Mutating a nanobody against Nostoc KptA

The surface covered by this nanobody was a patch of helices and adjoining loops on KptA, a putative RNA 2'-phosphotransferase from Nostoc. Everything said here about structure and binding comes from computational prediction, not measurement.

Target sequence, possibly a single domain: MSDSRLVKISKYLSKYLRHTPDAIGIKLAPSGWVAVDELLTACAKNKFPISRQKLEAVVESNEKQRFSFDSTGTLIRANQGHSIKVDLQVSAQ

Starting nanobody: QVQLVESGGGLVQAGGSLRLSCAASGFTISNAYLAWYRQAPGKEREWVAAISSYRGTTKYADSVKGRFTISRDNAKNTVYLQMNSLKPEDTAVYYCYVYDNGPYWGQGTQVTVSA

Predicted complex (target, then binder):
């Protein structure tokens, strides 16, 4: 079920993970990733606190899979739709 | 102060079972994201299993699906990983991970599976 708060959170995250991360003081890695703790801290400082529980609800309930957690559960990114340059990360191994 | 204390690791023969425990203190796990990770020598840490904070949904890496079960006991504030049908490739240090207003990692517990 879509919650109006979850829709608001999804739009908020899309704006800052795809378009203007610097507006809330976060910096995306080249592949678009940011630490979950860094993201949530920045959101709270910008008067839009998001709990991890609600973040997961947005990621899991989104039919278009707009966001992903990494395999460690500590990083998050938007999967597509960036207006800023995001480069593919070449493996350093 | 927040602590995660893991236990239950050890040496076991292939085909055997172990149950890992991760006791949390200083916070309540009932609304937290709960996971187990493992790291074999010379490899990167990999996610093994999780209980989501939103719906309590369990998820598993393909390599352990059907053999491992993550669970929790909110009354004991403890997360478990039941590991059945163990294989030598399951040999690793296993880490408890909890996220609740910040990330917390356990110290790790060694699991060694002999042929």
């Amino acid at each position: 079920m879509s919650d109006s708060r979850l829709v608001k959170i999804s739009k908020y995250l899309s704006k800052y993970l795809r378009h203007t991360p610097d507006a809330i003081g976060i910096k995306l890695a080249p592949s678009g990733w940011v630490a979950v703790d860094e993201l949530l801290t920045a959101c709270a400082k910008n008067k839009f606190p998001i709990s991890r529980q609600k973040l997961e609800a947005v990621v899991e309930s989104n039919e278009k899979q707009r966001f992903s957690f990494d395999s460690t559960g500590t990083l998050i990114r938007a999967n597509q739709g960036h207006s800023i340059k995001v480069d593919l990360q070449v493996s350093a191994q | 102060q927040v602590q995660l204390v893991e236990s239950g690791g050890g040496l076991v023969q292939a085909g055997g079972s172990l149950r890992l425990s991760c006791a949390a203190s200083g916070f309540t796990i009932s609304n937290a994201y709960l996971a187990w990770y493992r790291q074999a020598p010379g490899k990167e840490r990999e996610w093994v299993a999780a209980i989501s904070s939103y719906r309590g949904t369990t998820k598993y890496a393909d390599s352990v699906k059907g053999r491992f079960t993550i669970s929790r006991d909110n009354a004991k504030n403890t997360v478990y990983l039941q590991m059945n049908s163990l294989k030598p490739e399951d040999t690793a240090v296993y880490y408890c991970y909890v996220y609740d207003n910040g990330p917390y990692w356990g110290q790790g517990t060694q699991v060694t599976v002999s042929a």

Numbering runs sequentially along each chain, without an antibody scheme. The helices presented Asp37, Arg52, Gln53 and Glu56, with the nonpolar Leu40 and Ala57 among them. Each trial mutated the best binder so far, called the reference.

Trial 1. With Tyr33→Phe in CDR1 and Tyr54→Lys in CDR2, the predicted hold on the target was looser than the reference's. Tyr33 had rested against the target's Arg52, while Tyr54 had packed on Glu56 and Ala57 and hydrogen-bonded through its backbone to Glu56. The variant could not be placed reliably, and neither mutation could be blamed alone.

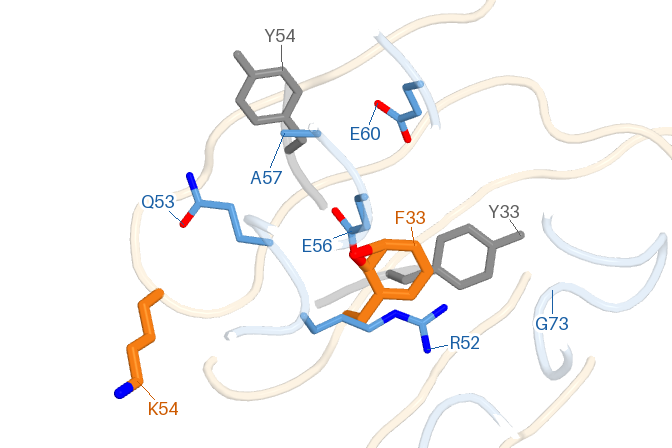
Tyr33→Phe and Tyr54→Lys near Arg52, Glu56 and Ala57, with old side chains gray, new ones orange and target residues blue. Here and below, any dashes link polar atoms that lie close in one sampled model; the text goes by what most predictions agree on, which may be fewer bonds.

Trial 2. The Tyr33→Gly variant was predicted to bind worse. Glycine left no side chain to meet the target's Arg52, and no dependable binding mode emerged. Losing that packing, or loosening CDR1, could have been responsible.

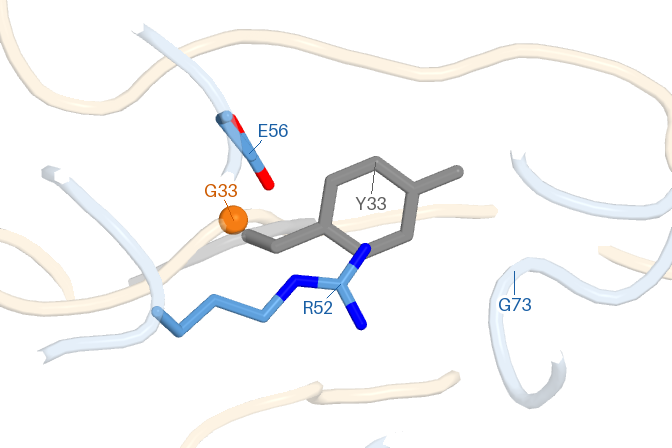
Tyr33→Gly overlaid on the reference pose, near Arg52, Glu56 and Gly73.

Trial 3. Introduced together, Tyr33→Met and Tyr97→Phe in CDR3 impaired modelled binding. Methionine offered the target's Arg52 a flexible chain in place of a ring, while Tyr97 had made no consistent target contact. The variant's placement was uncertain, and the two effects could not be separated.

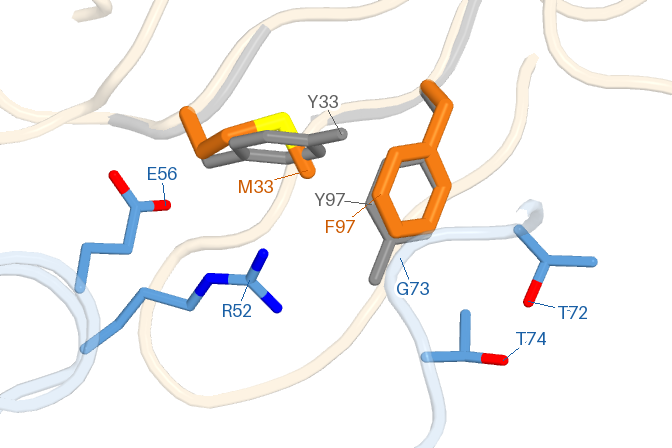
Tyr33→Met and Tyr97→Phe overlaid on the reference pose, with Arg52, Thr72 and Thr74.

Trial 4. The Tyr33→Thr mutant looked like a step backward in the predictions. Threonine kept a hydroxyl, but on a short, branched side chain that probably could not cover the target's Arg52. No convincing complex was obtained.

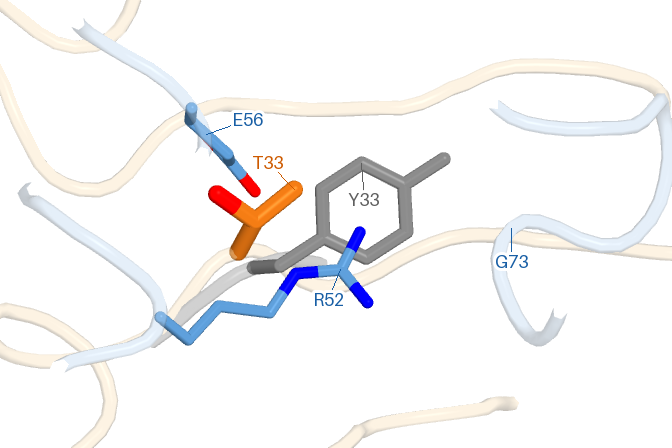
Tyr33→Thr overlaid on the reference pose, near Arg52 and Glu56.

Trial 5. Tyr33→Arg gave a looser computed grip than the reference, with no settled orientation. Arginine had the reach, but replaced the ring beside the target's Arg52 with a like charge, plausibly a poor exchange.

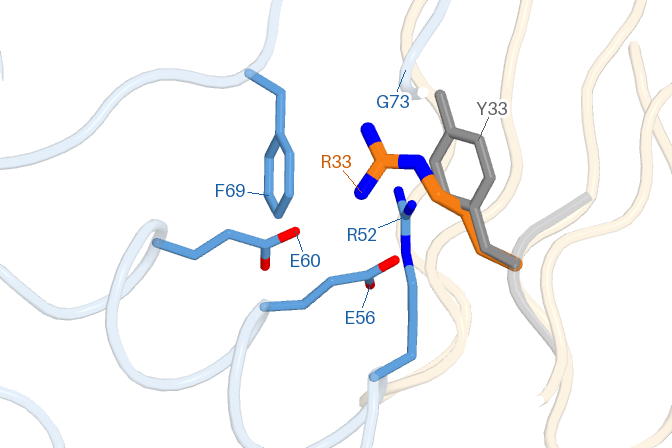
Tyr33→Arg overlaid on the reference pose, with Arg52, Glu56 and Glu60.

Trial 6. The variant carrying Tyr33→His and Tyr54→Asn was expected to bind less well. Both side chains shrank, potentially reducing packing on the target's Arg52, Glu56 and Ala57. The model was too uncertain to show which contacts suffered.

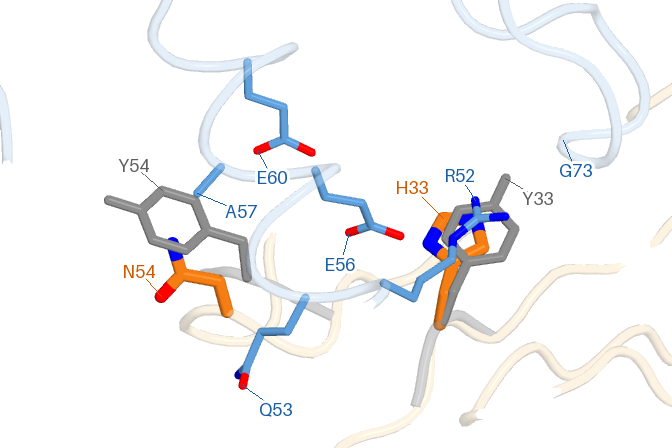
Tyr33→His and Tyr54→Asn overlaid on the reference pose, near Arg52, Glu56 and Ala57.

Trial 7. Tyr33→Asn weakened predicted binding and left the nanobody's position unresolved. A small amide can form hydrogen bonds, but presumably could not replace the broad face that tyrosine had offered the target's Arg52.

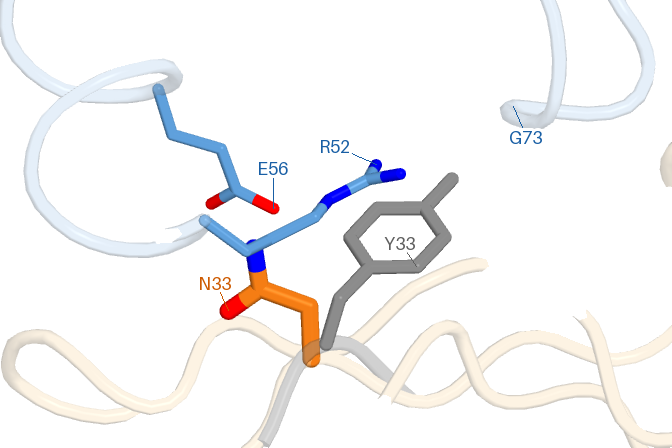
Tyr33→Asn overlaid on the reference pose, near Arg52 and Gly73.

Trial 8. The Tyr33→Trp and Tyr97→Leu mutant came out as a computed setback. Tryptophan offered the target's Arg52 a larger ring, but no trustworthy pose resulted. Its bulk may have fitted badly, or removing the ring at 97 may have disturbed the nanobody itself.

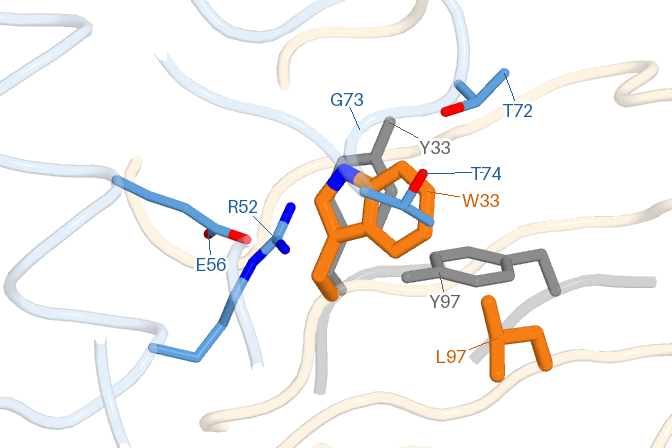
Tyr33→Trp and Tyr97→Leu, with Arg52, Thr72 and Thr74.

Trial 9. With Tyr33→Ser, the modelled hold was weaker than the reference's, and the placement was again unreliable. As with threonine, a hydroxyl without the ring seemed no substitute for tyrosine against the target's Arg52. The starting design remained the reference.

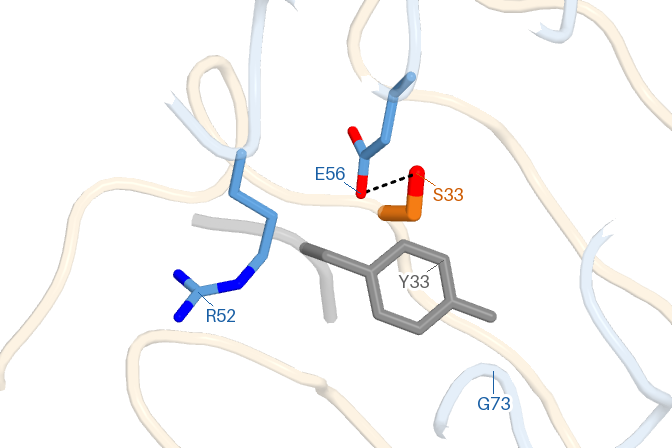
Tyr33→Ser, near Arg52, Glu56 and Gly73.

Trial 10. The variant with Tyr99→Met and Pro103→Tyr, both in CDR3, was predicted to bind far better. Tyr99 had hydrogen-bonded to the target's Asp37 and packed on Asp37, Leu40 and Arg52. Met99 gave up the hydrogen bond and the Leu40 contact, kept the other packing and reached Val36. Tyr103 lay against Asp37, as proline had, and the binder's Asp100 gained a backbone-to-backbone hydrogen bond with Arg52. A pliable nonpolar side chain and the removal of proline's constraint may have let the loop seat better, though neither mutation was tested alone. Both were carried forward.

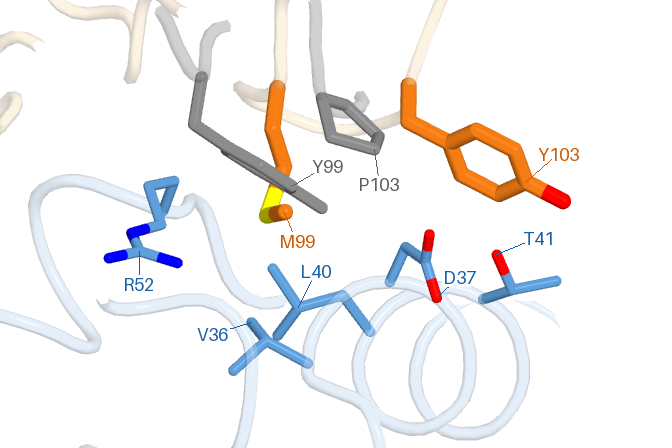
Tyr99→Met and Pro103→Tyr, with Val36, Asp37, Leu40 and Arg52.

Trial 11. Arg55→Asp in CDR2 severely impaired predicted binding. In the new reference, Arg55 lay against the target's Glu60 and formed a salt bridge with it. Aspartate probably turned that attraction into repulsion, and the variant found no reliable pose.

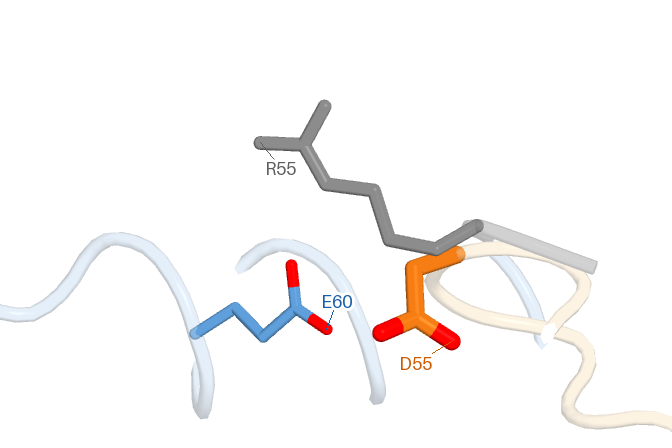
Arg55→Asp overlaid on the reference pose, beside Glu60.

Trial 12. The Ser53→Tyr mutant, also in CDR2, looked like a large step backward in the modelling. Ser53 had nestled against the target's Gln53, hydrogen-bonding to Gln53 and Glu56 through both backbone and side chain. So close an approach probably left no room for a ring, and the complex could no longer be modelled with confidence.

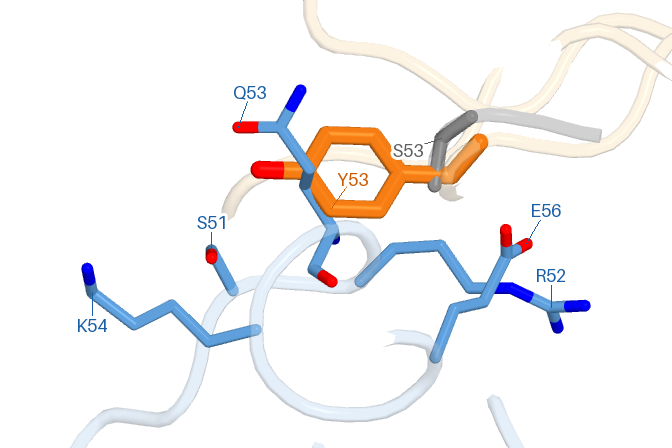
Ser53→Tyr overlaid on the reference pose, near Arg52, Gln53 and Glu56.

Trial 13. Ser52→Thr in CDR2 gave a firmer predicted hold than the reference. Both residues only grazed the target's Glu56, so the contacts did not explain the gain. The branched side chain may have steadied the loop. Thr52 was kept.

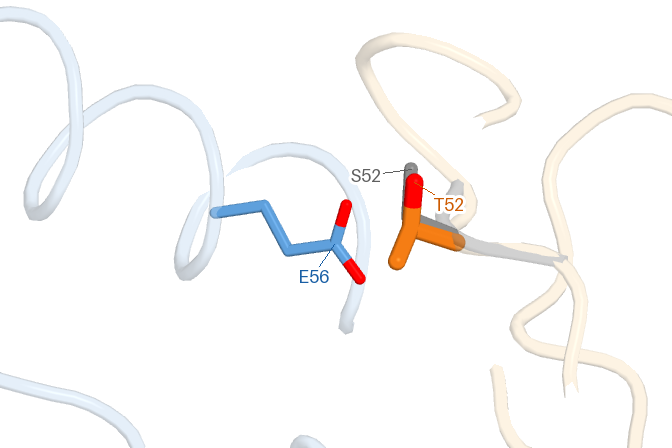
Ser52→Thr, beside Glu56.

Trial 14. The Asn101→Leu variant, in CDR3, was computed to bind better. Asparagine had only brushed the target's Ile50 and Ser51, whereas leucine packed against Pro49 and Ser51. A nonpolar side chain likely suited the exposed proline ring better than an amide did. This variant became the reference.

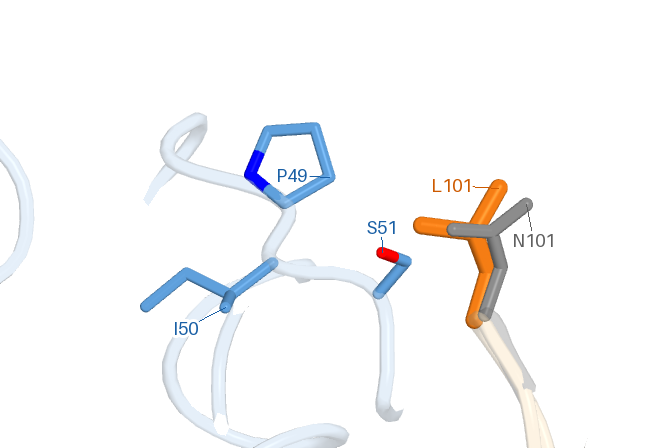
Asn101→Leu, with Pro49, Ile50 and Ser51.

Trial 15. Tyr103→Arg in CDR3 reduced modelled binding. Arginine kept the packing on the target's Asp37, adding a salt bridge to it and a hydrogen bond to Thr41. However, the binder's Tyr97 lost a hydrogen bond it had by then formed with Asp37, while Ser53 lost its backbone hydrogen bond to the target's Gln53 and Tyr54 its packing there. The new charge pair apparently did not repay those losses, so Tyr103 stayed.

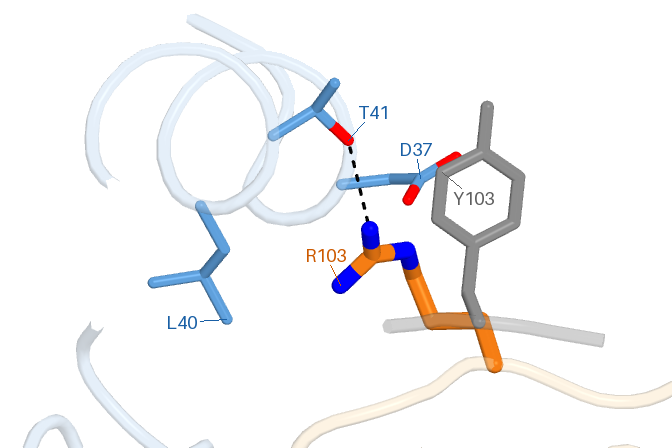
Tyr103→Arg, with Asp37, Leu40 and Thr41.

Trial 16. The Asn31→Ala mutant, in CDR1, looked like a major setback for predicted binding. Asn31 had packed on and hydrogen-bonded to the target's Gln53. Alanine made no lasting contact and the nanobody adopted a different pose, suggesting that the amide had helped fix its orientation. Asn31 was retained.

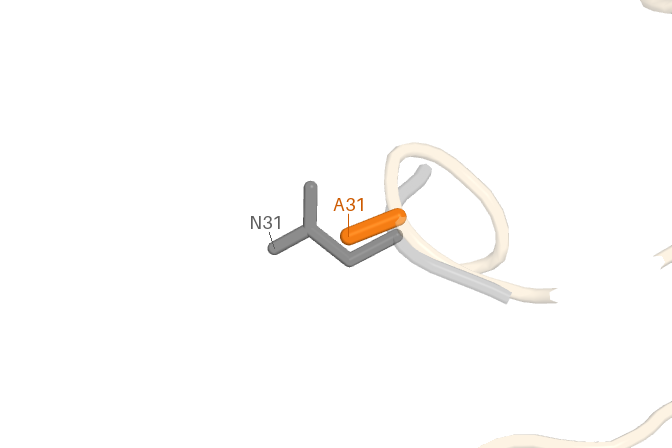
Asn31→Ala with the reference binder overlaid on the new pose, where no target residue is close enough to draw.

The best design overall came from trial 14 and carried Ser52→Thr, Tyr99→Met, Asn101→Leu and Pro103→Tyr. It was predicted to bind far better than the starting nanobody, with a confidently modelled interface.

Final nanobody: QVQLVESGGGLVQAGGSLRLSCAASGFTISNAYLAWYRQAPGKEREWVAAITSYRGTTKYADSVKGRFTISRDNAKNTVYLQMNSLKPEDTAVYYCYVMDLGYYWGQGTQVTVSA

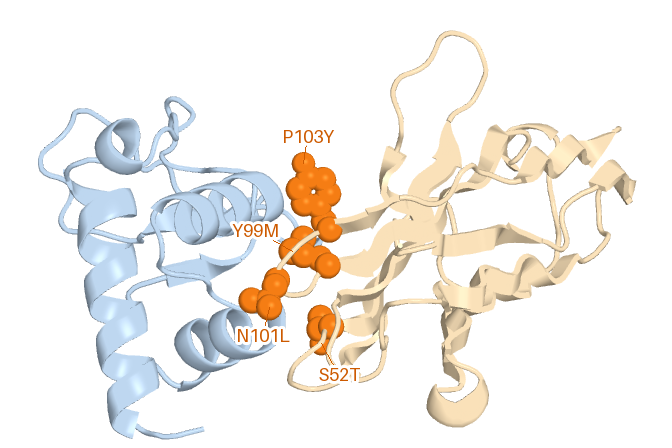
The final complex, with the target pale blue, the binder pale orange and the mutated side chains as orange spheres.

For the helix bearing the target's Arg52 through Glu60, the predictions favored closely matched partners: an amide at binder position 31 for Gln53, a small hydrogen-bonding serine at 53 for Gln53 and Glu56, and a positive charge at 55 for Glu60. Threonine was preferred at 52. Tyr54 lay along this helix, though it was never mutated alone. Tyr33 finally packed on Arg52, Gly73 and Thr74 and hydrogen-bonded to the backbone of Thr72, which the binder's framework Trp47 also touched. Every replacement for Tyr33 fared worse, although other aromatics were tried only alongside second mutations.

In CDR3, the predictions favored nonpolar packing: Leu101 against the target's Pro49 and Ser51, and the pair of Met99 and Tyr103. In the final model, Met99 met Val36, Asp37, Leu40 and Arg52, and Tyr103 lay on Asp37, supported by hydrogen bonds from Tyr97 to Asp37 and between the backbones of Asp100 and Arg52. The predictions argued against losing the amide at 31 or the tyrosine at 33, adding bulk at 53, placing an acid at 55, or using arginine at 103, even though it formed a salt bridge.